# Fitting an antibody to the loops of a cold-shock domain protein

The surface covered by this antibody Fv was made mostly of loops, with charged side chains lying beside an aromatic ring and a few small nonpolar residues. It belonged to the target, a CSD (cold-shock domain) containing protein. All structures here were predicted, and every outcome was computed from them rather than measured.

Target: MSSSLQTGTVKWFNEAKGFGFITPDDGSKDVFVNFNSIQGNRFQSLTEGEKVEFEVVDGPKGPQAQNVVHSAEVAKL

Starting design: VH: QVQLQESGPGLVKPSQTLSLTCSFSGFSLTDPRSGVGWIRQPSGKGLEWLAHISGRDVTFYNPSLKSRLTISKDTSKNQVSLKITSVTAADTAVYFCAHEDAKTLAFDYWGQGTLVTVSS VL: DIQMTQSTSSLSASVGDRVTITCRASQSVYNRLNWYQQKPGKAVKLLIYYASKLQSGVPSRFSGSGSGTDYTLTISSLQQEDFATYFCQQDLISLLTFGQGTKLEIK

Predicted structure:
Amino acid sequence: MSSSLQTGTVKWFNEAKGFGFITPDDGSKDVFVNFNSIQGNRFQSLTEGEKVEFEVVDGPKGPQAQNVVHSAEVAKL
Amino acid sequence: QVQLQESGPGLVKPSQTLSLTCSFSGFSLTDPRSGVGWIRQPSGKGLEWLAHISGRDVTFYNPSLKSRLTISKDTSKNQVSLKITSVTAADTAVYFCAHEDAKTLAFDYWGQGTLVTVSS
Amino acid sequence: DIQMTQSTSSLSASVGDRVTITCRASQSVYNRLNWYQQKPGKAVKLLIYYASKLQSGVPSRFSGSGSGTDYTLTISSLQQEDFATYFCQQDLISLLTFGQGTKLEIK
Repeated sequence: MSSSLQTGTVKWFNEAKGFGFITPDDGSKDVFVNFNSIQGNRFQSLTEGEKVEFEVVDGPKGPQAQNVVHSAEVAKL
Repeated sequence: QVQLQESGPGLVKPSQTLSLTCSFSGFSLTDPRSGVGWIRQPSGKGLEWLAHISGRDVTFYNPSLKSRLTISKDTSKNQVSLKITSVTAADTAVYFCAHEDAKTLAFDYWGQGTLVTVSS
Repeated sequence: DIQMTQSTSSLSASVGDRVTITCRASQSVYNRLNWYQQKPGKAVKLLIYYASKLQSGVPSRFSGSGSGTDYTLTISSLQQEDFATYFCQQDLISLLTFGQGTKLEIK
């Protein structure tokens, strides 16, 4: 796994379209998340208010989240 | 109103490929919130999860069998197929398909199961 | 991998008894635990999801509880139709695993 993870809370996620946003705990700008970046969930879906851990990478439309997992699962990855 | 029914060959010879079909109604595998899983149960034994496919086309396989499993769907026919290559007597079991949904994350509706025997 | 252990493989009880079936996970599953009922010749039935939530159509005598690694299914007053095998299952990670089952038999 990557050496550095951020934490945050799911702001919203549209299951039908497969994307949403995460509000980082450190107060930085909301980060885009696509269903392809969600791990440990066989439906590749998030629920508003979930606590998640993730990495931020530069994407074509700005920063986006990768390796998004529920915070409870991070110790296993 | 969700209903699932497994169909399979009944008897398969060792080294052949086992093909199973799950026919369902009451949901669609174009909906990203729905999925179908396959579970098997050898006689007198517990349940073993095999594979998952969702309306988003995400697939997951039990790693202990991953190289032998292929799950696929035909959304126009409301069917899911599972193939298991190179079968042995250890693959003799009742095979179930079951509905999953993103809300419960559980197998909320199951088929009745179909027995597959691997025997020469 | 998360292993699910039901330490009791068979349990005898009488109609009207309070019955408790236990399930232990090899690591914490954060209430991502489901309970199923299996009878011969019948489709497997979901009873409880998310550790304690009752599936629609399941009688209220069934309840689930627990946290962390230790979970229980309770039948408050056993009925004749409750003699079956009960399985726990975790859905926290993509490798879904079941307990070995607990067969509930008439005494």

Binder residues carry H: for the heavy chain or L: for the light chain, numbered sequentially along each. Target residues have no prefix.

At the start, CDR-H2 and CDR-H3 gathered around Arg42 and Phe43. CDR-H1 lay against Glu15 and Ala16, while CDR-L1 reached Ala72. Each variant was made from the running best, initially this design, and compared with it.

## 1. H:G35Y

H:Gly35 in CDR-H1 only grazed Phe43. Tyrosine here was disfavored by the calculation and was not kept. The variant could not be placed reliably on the target, perhaps because a large ring had no room where there had been no side chain.

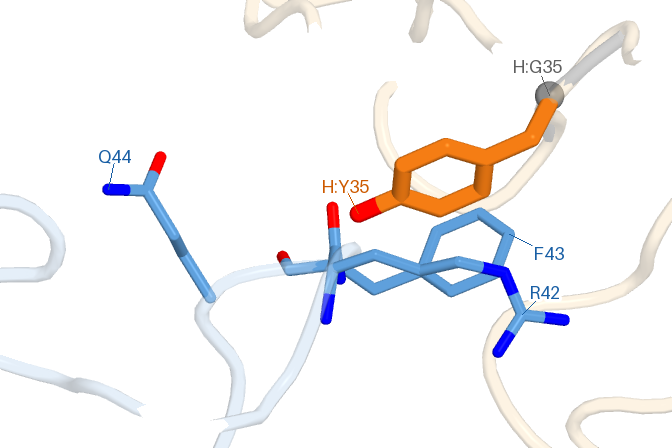
H:G35Y laid onto the earlier pose near Arg42, Phe43 and Gln44, with the old residue gray, the new one orange and target residues blue. The close-ups each come from a single predicted structure, whose polar contacts are dashed; the text counts only contacts that most of the models share.

## 2. L:Y30R

L:Tyr30 in CDR-L1 rested on Ala72 and hydrogen-bonded to its backbone. Arginine came out ahead in the prediction, and this variant became the running best.

L:Arg30 formed a salt bridge with Glu53, hydrogen-bonded to the Asn67 backbone and lay against Val69. The binder also shifted, bringing L:Tyr50 onto Ala72 and taking H:Arg56 off Phe35. The new charge pair probably helped, though the shift may have contributed too.

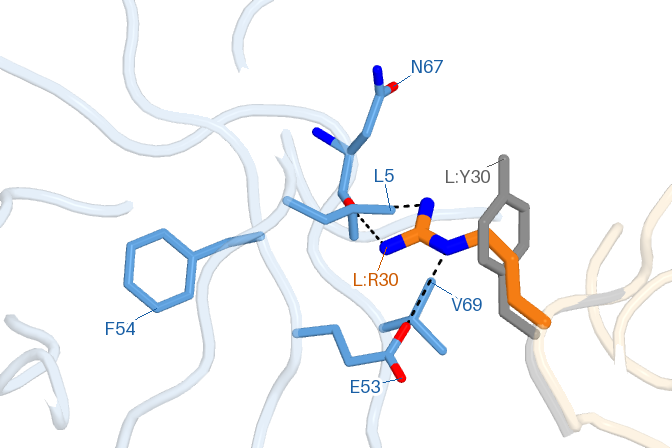
L:Y30R near Glu53, Asn67 and Val69, with the old binder laid onto the new pose.

## 3. H:R56F

In the running best, H:Arg56 of CDR-H2 made a salt bridge with Glu15 and a hydrogen bond to its backbone. Phenylalanine left the prediction about level and was not adopted. Its ring leaned on Glu15, and elsewhere L:Arg30 met Leu5. The new packing may have offset the lost polar bonds, or those bonds may have been worth little.

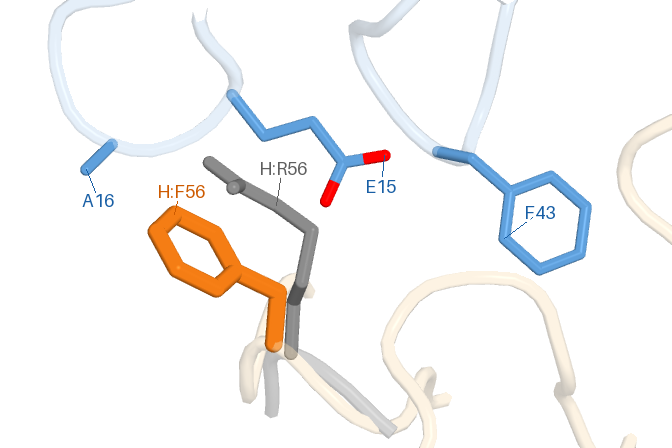
H:R56F with Glu15, Ala16 and Phe43.

## 4. H:E100H

H:Glu100 in CDR-H3 formed a salt bridge with Arg42 and touched Phe43. The predicted effect of histidine was strongly negative, so glutamate stayed. No dependable binding arrangement emerged. Histidine cannot supply a negative charge, and the likely cost was leaving Arg42 without its partner.

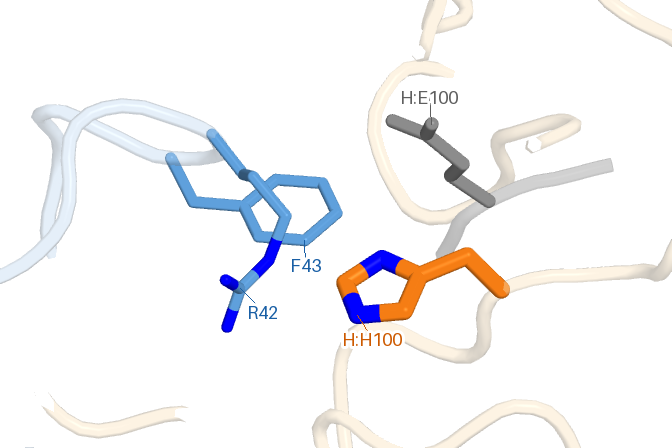
H:E100H with Arg42 and Phe43.

## 5. H:L105S

H:Leu105, also in CDR-H3, sat against Phe43 and His70 while its backbone hydrogen-bonded to Arg42. The serine variant was expected to be a far weaker binder and was dropped. Its position on the target was uncertain. Serine has the same backbone groups as leucine, which suggests that the missing hydrophobic side chain caused the loss.

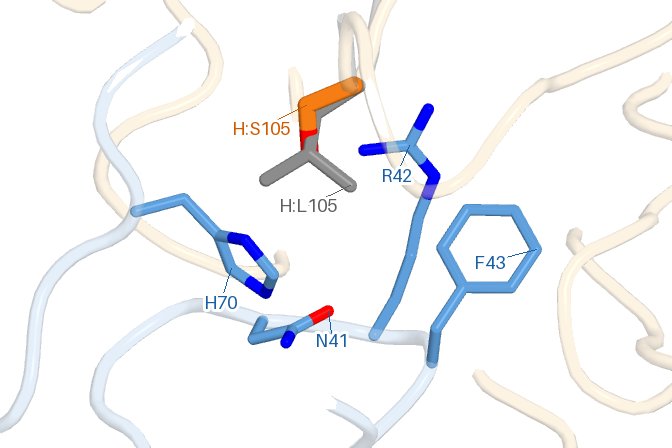
H:L105S with Asn41, Arg42, Phe43 and His70.

## 6. H:S34M

H:Ser34 in CDR-H1 made only glancing contact with Phe43. Methionine probably came out behind in the prediction, and the running best stood. The longer side chain still only brushed Phe43, so it seems to have added bulk without useful packing.

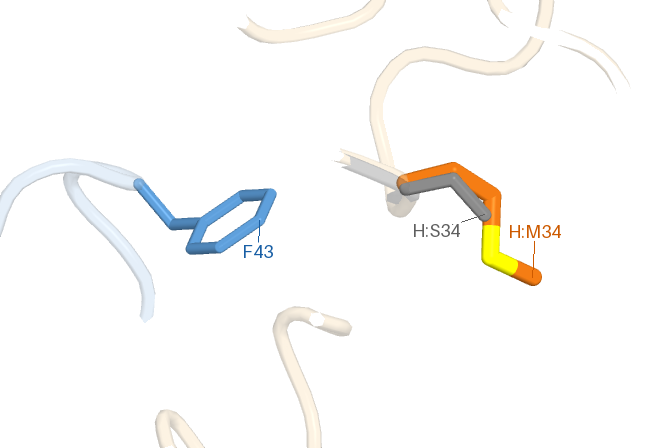
H:S34M near Phe43, with the old binder laid onto the new pose.

## 7. H:D31N

H:Asp31 in CDR-H1 had no consistent contact with the target. Asparagine was favored by the calculation and joined L:Y30R in the running best.

H:Asn31 found no lasting partner either. Elsewhere, H:Arg33 gained a hydrogen bond to Thr47, L:Arg30 touched Leu5 and L:Leu92 met Val69. Removing a negative charge might have altered the loop or eased repulsion from acidic target residues, but no direct contact explains the gain.

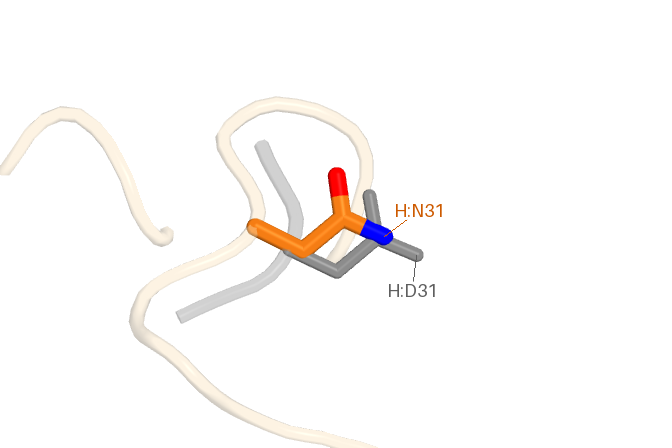
H:D31N, with no target residue close enough to be drawn.

## 8. L:Y50H

L:Tyr50 in CDR-L2 lay along His70, Ser71 and Ala72. The predicted effect of histidine was negative, and tyrosine was retained.

The smaller ring made no persistent target contact. L:Asn31 picked up Ala72, but L:Arg32 lost its hydrogen bond to the His70 backbone. Tyrosine's reach and broad face probably helped hold this stretch of the target against the light chain.

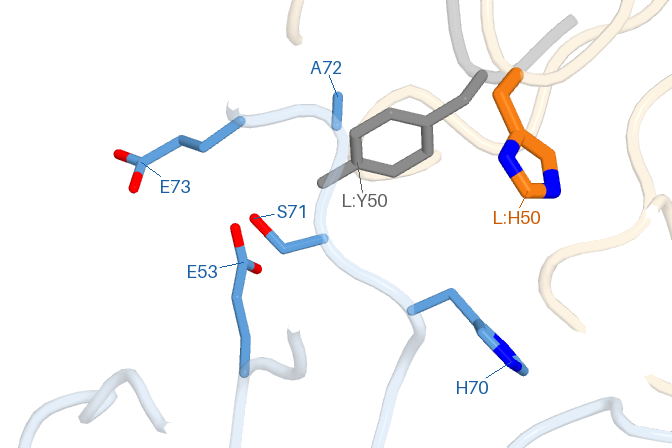
L:Y50H with Glu53 and the stretch from His70 to Glu73.

## 9. H:S54L

H:Ser54 in CDR-H2 sat directly against Phe43. Leucine came out far behind in the prediction and was discarded. The calculation did not settle on a trustworthy complex. Although leucine often suits an aromatic neighbor, it was probably too large for the space beside this one.

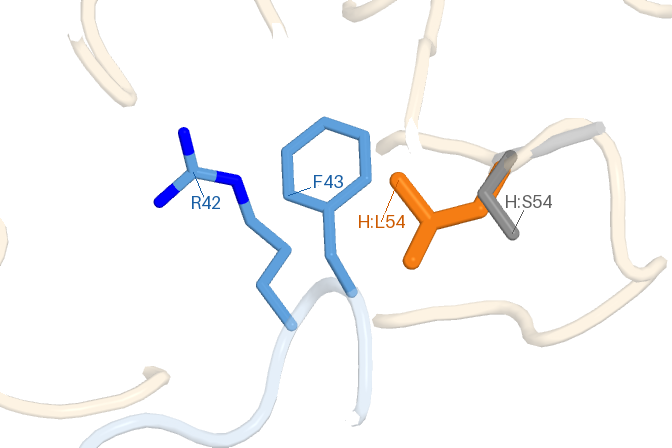
H:S54L laid onto the earlier pose, beside Arg42 and Phe43.

## 10. H:S34W

This edit put tryptophan in place of H:Ser34, at the fringe of Phe43. The variant was expected to be a weaker binder, so serine remained.

The big ring hardly engaged Phe43, and two other contacts disappeared: the hydrogen bond from H:Arg33 to Thr47 and the packing of L:Arg30 against Leu5. Accommodating the extra bulk may have disturbed CDR-H1 and the way the binder sat.

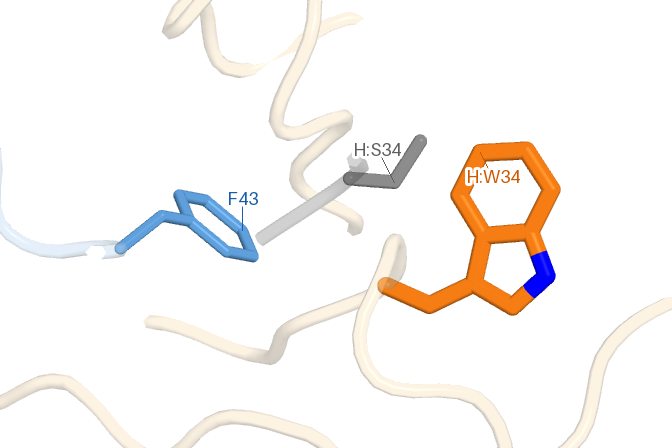
H:S34W with Phe43.

## 11. H:G35P

Proline replaced H:Gly35, which had only a faint contact with Phe43. The edit was heavily disfavored by the calculation and was left out. No convincing placement on the target was found. Proline restricts the backbone and removes its amide hydrogen. Taken with the tyrosine result, this suggests that the site relied on glycine's small size or conformational freedom.

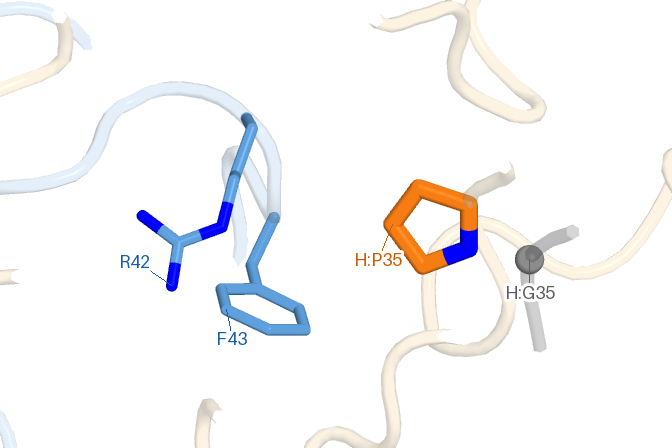
H:G35P with Arg42 and Phe43.

## 12. H:K103L

H:Lys103 in CDR-H3 had no regular partner on the target. The predicted effect of leucine was positive, and the edit was carried into the running best.

H:Leu103 nestled against Glu50, Ala72 and Val74, while L:Lys53 gained a salt bridge with Glu73. Alanine and valine offer nonpolar surface, which a compact hydrophobic side chain probably covered better than a flexible, charged one.

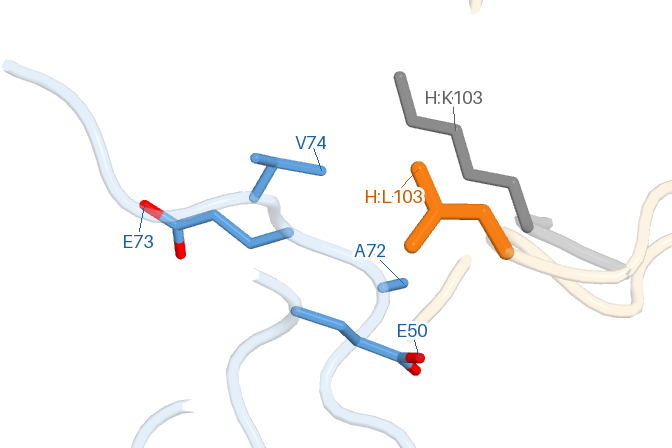
H:K103L with Glu50, Ala72, Glu73 and Val74.

## 13. H:S54T

Threonine added a methyl group to H:Ser54, which touched Phe43. The calculation showed no clear preference, and serine was kept.

H:Thr54 maintained the Phe43 contact. Elsewhere, L:Arg32 gained packing against His70 and L:Tyr50 lost it against Ala72. The position apparently had room for one more methyl group, though not for a leucine.

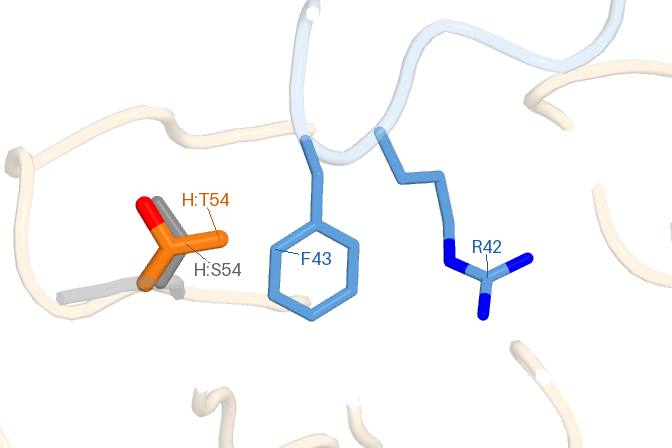
H:S54T with Arg42 and Phe43.

## 14. L:I93L

L:Ile93 in CDR-L3 skimmed Gln39 and Gly40. Its isomer leucine was expected to bind about as well and was not carried forward. The contact remained marginal, although H:Arg56 gained a hydrogen bond to the Phe43 backbone. Moving a branch on such a lightly engaged side chain presumably mattered little.

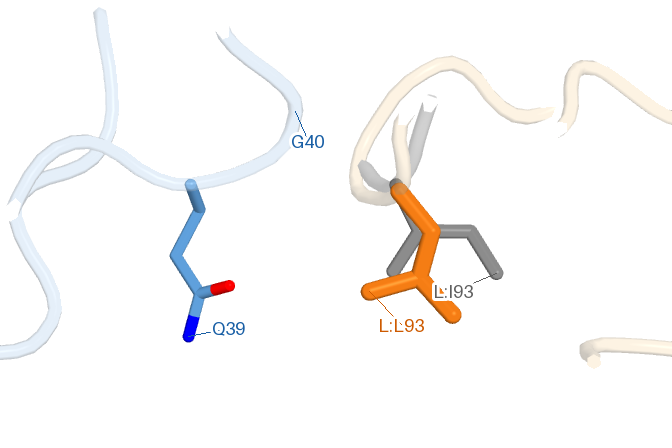
L:I93L with Gln39 and Gly40.

## 15. H:V58T

H:Val58 in CDR-H2 rested against Gln44. The predicted effect of threonine was roughly neutral, leaving the running best unchanged.

Similar in shape to valine, H:Thr58 kept that contact and added a hydrogen bond to the Arg42 backbone. L:Tyr50 also gained one to Glu53. Polar groups give up bonds to water when they pair at an interface, which may be why these additions brought no clear benefit.

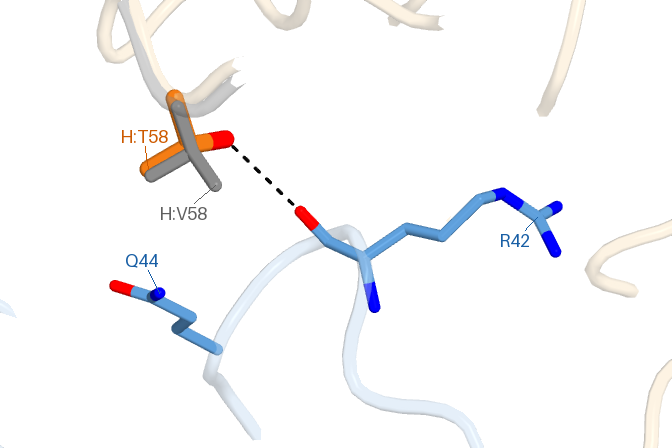
H:V58T with Arg42 and Gln44.

## 16. H:L103R

Arginine restored a positive charge in place of H:Leu103, which touched Glu50, Ala72 and Val74. It came out behind in the prediction, so leucine stayed.

H:Arg103 hydrogen-bonded to the Ala72 backbone and still met Val74, but it no longer packed against Glu50 or Ala72 and formed no salt bridge. As with lysine, the likely lesson is that this patch suited a nonpolar side chain despite the nearby acids.

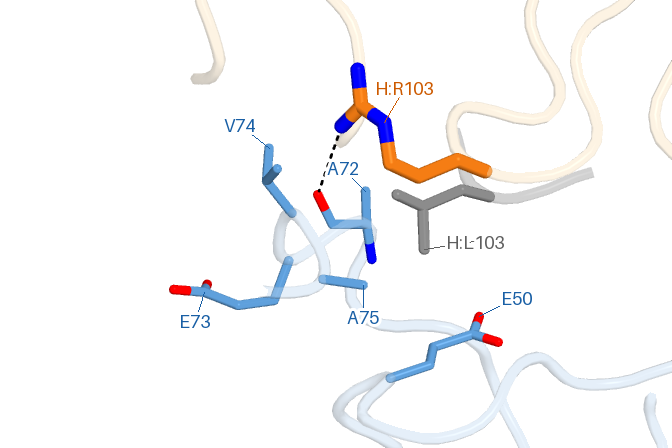
H:L103R with Glu50 and the stretch from Ala72 to Ala75.

## The final design

The overall best combined L:Y30R/H:D31N/H:K103L. It was expected to be a far stronger binder than the starting design, and its interface was predicted with confidence.

Final design: VH: QVQLQESGPGLVKPSQTLSLTCSFSGFSLTNPRSGVGWIRQPSGKGLEWLAHISGRDVTFYNPSLKSRLTISKDTSKNQVSLKITSVTAADTAVYFCAHEDALTLAFDYWGQGTLVTVSS VL: DIQMTQSTSSLSASVGDRVTITCRASQSVRNRLNWYQQKPGKAVKLLIYYASKLQSGVPSRFSGSGSGTDYTLTISSLQQEDFATYFCQQDLISLLTFGQGTKLEIK

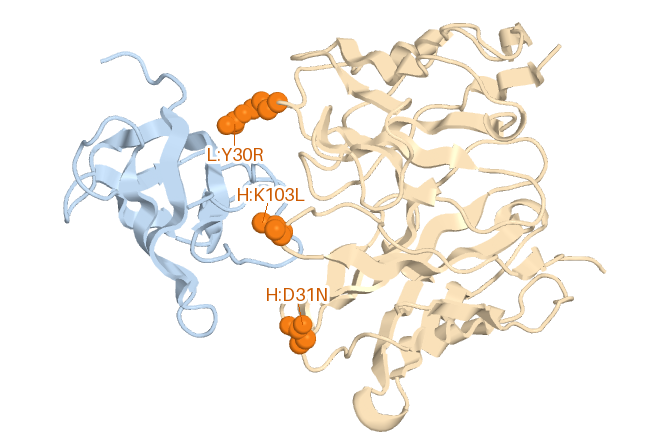
The whole final complex, with the target pale blue, the binder pale orange and the side chains of L:Y30R/H:D31N/H:K103L as orange spheres.

## What this target wants from a binder

Above all, the predictions favored a close fit around Arg42 and Phe43. That meant an acid at H:100 to pair with the arginine and a hydrophobic side chain at H:105 against the phenylalanine. H:His52, H:Phe60, H:Ala102 and L:Leu96 completed this site, though they were never varied. Nearby, small residues did best: glycine at H:35, serine at H:34, and serine or threonine at H:54.

The gains came outside that center. The calculation favored arginine at L:30 within reach of Glu53, leucine at H:103 against Ala72 and Val74 and, for less obvious reasons, neutral asparagine over aspartate at H:31. It also preferred tyrosine to histidine at L:50, along His70 to Ala72. H:56, H:58 and L:93 each tolerated the one substitute tried.

By these predictions, a designer should avoid adding bulk at the small positions around Phe43, putting proline at H:35, removing the acidic partner of Arg42, trading H:Leu105 for a small polar residue, or placing a positive charge at H:103.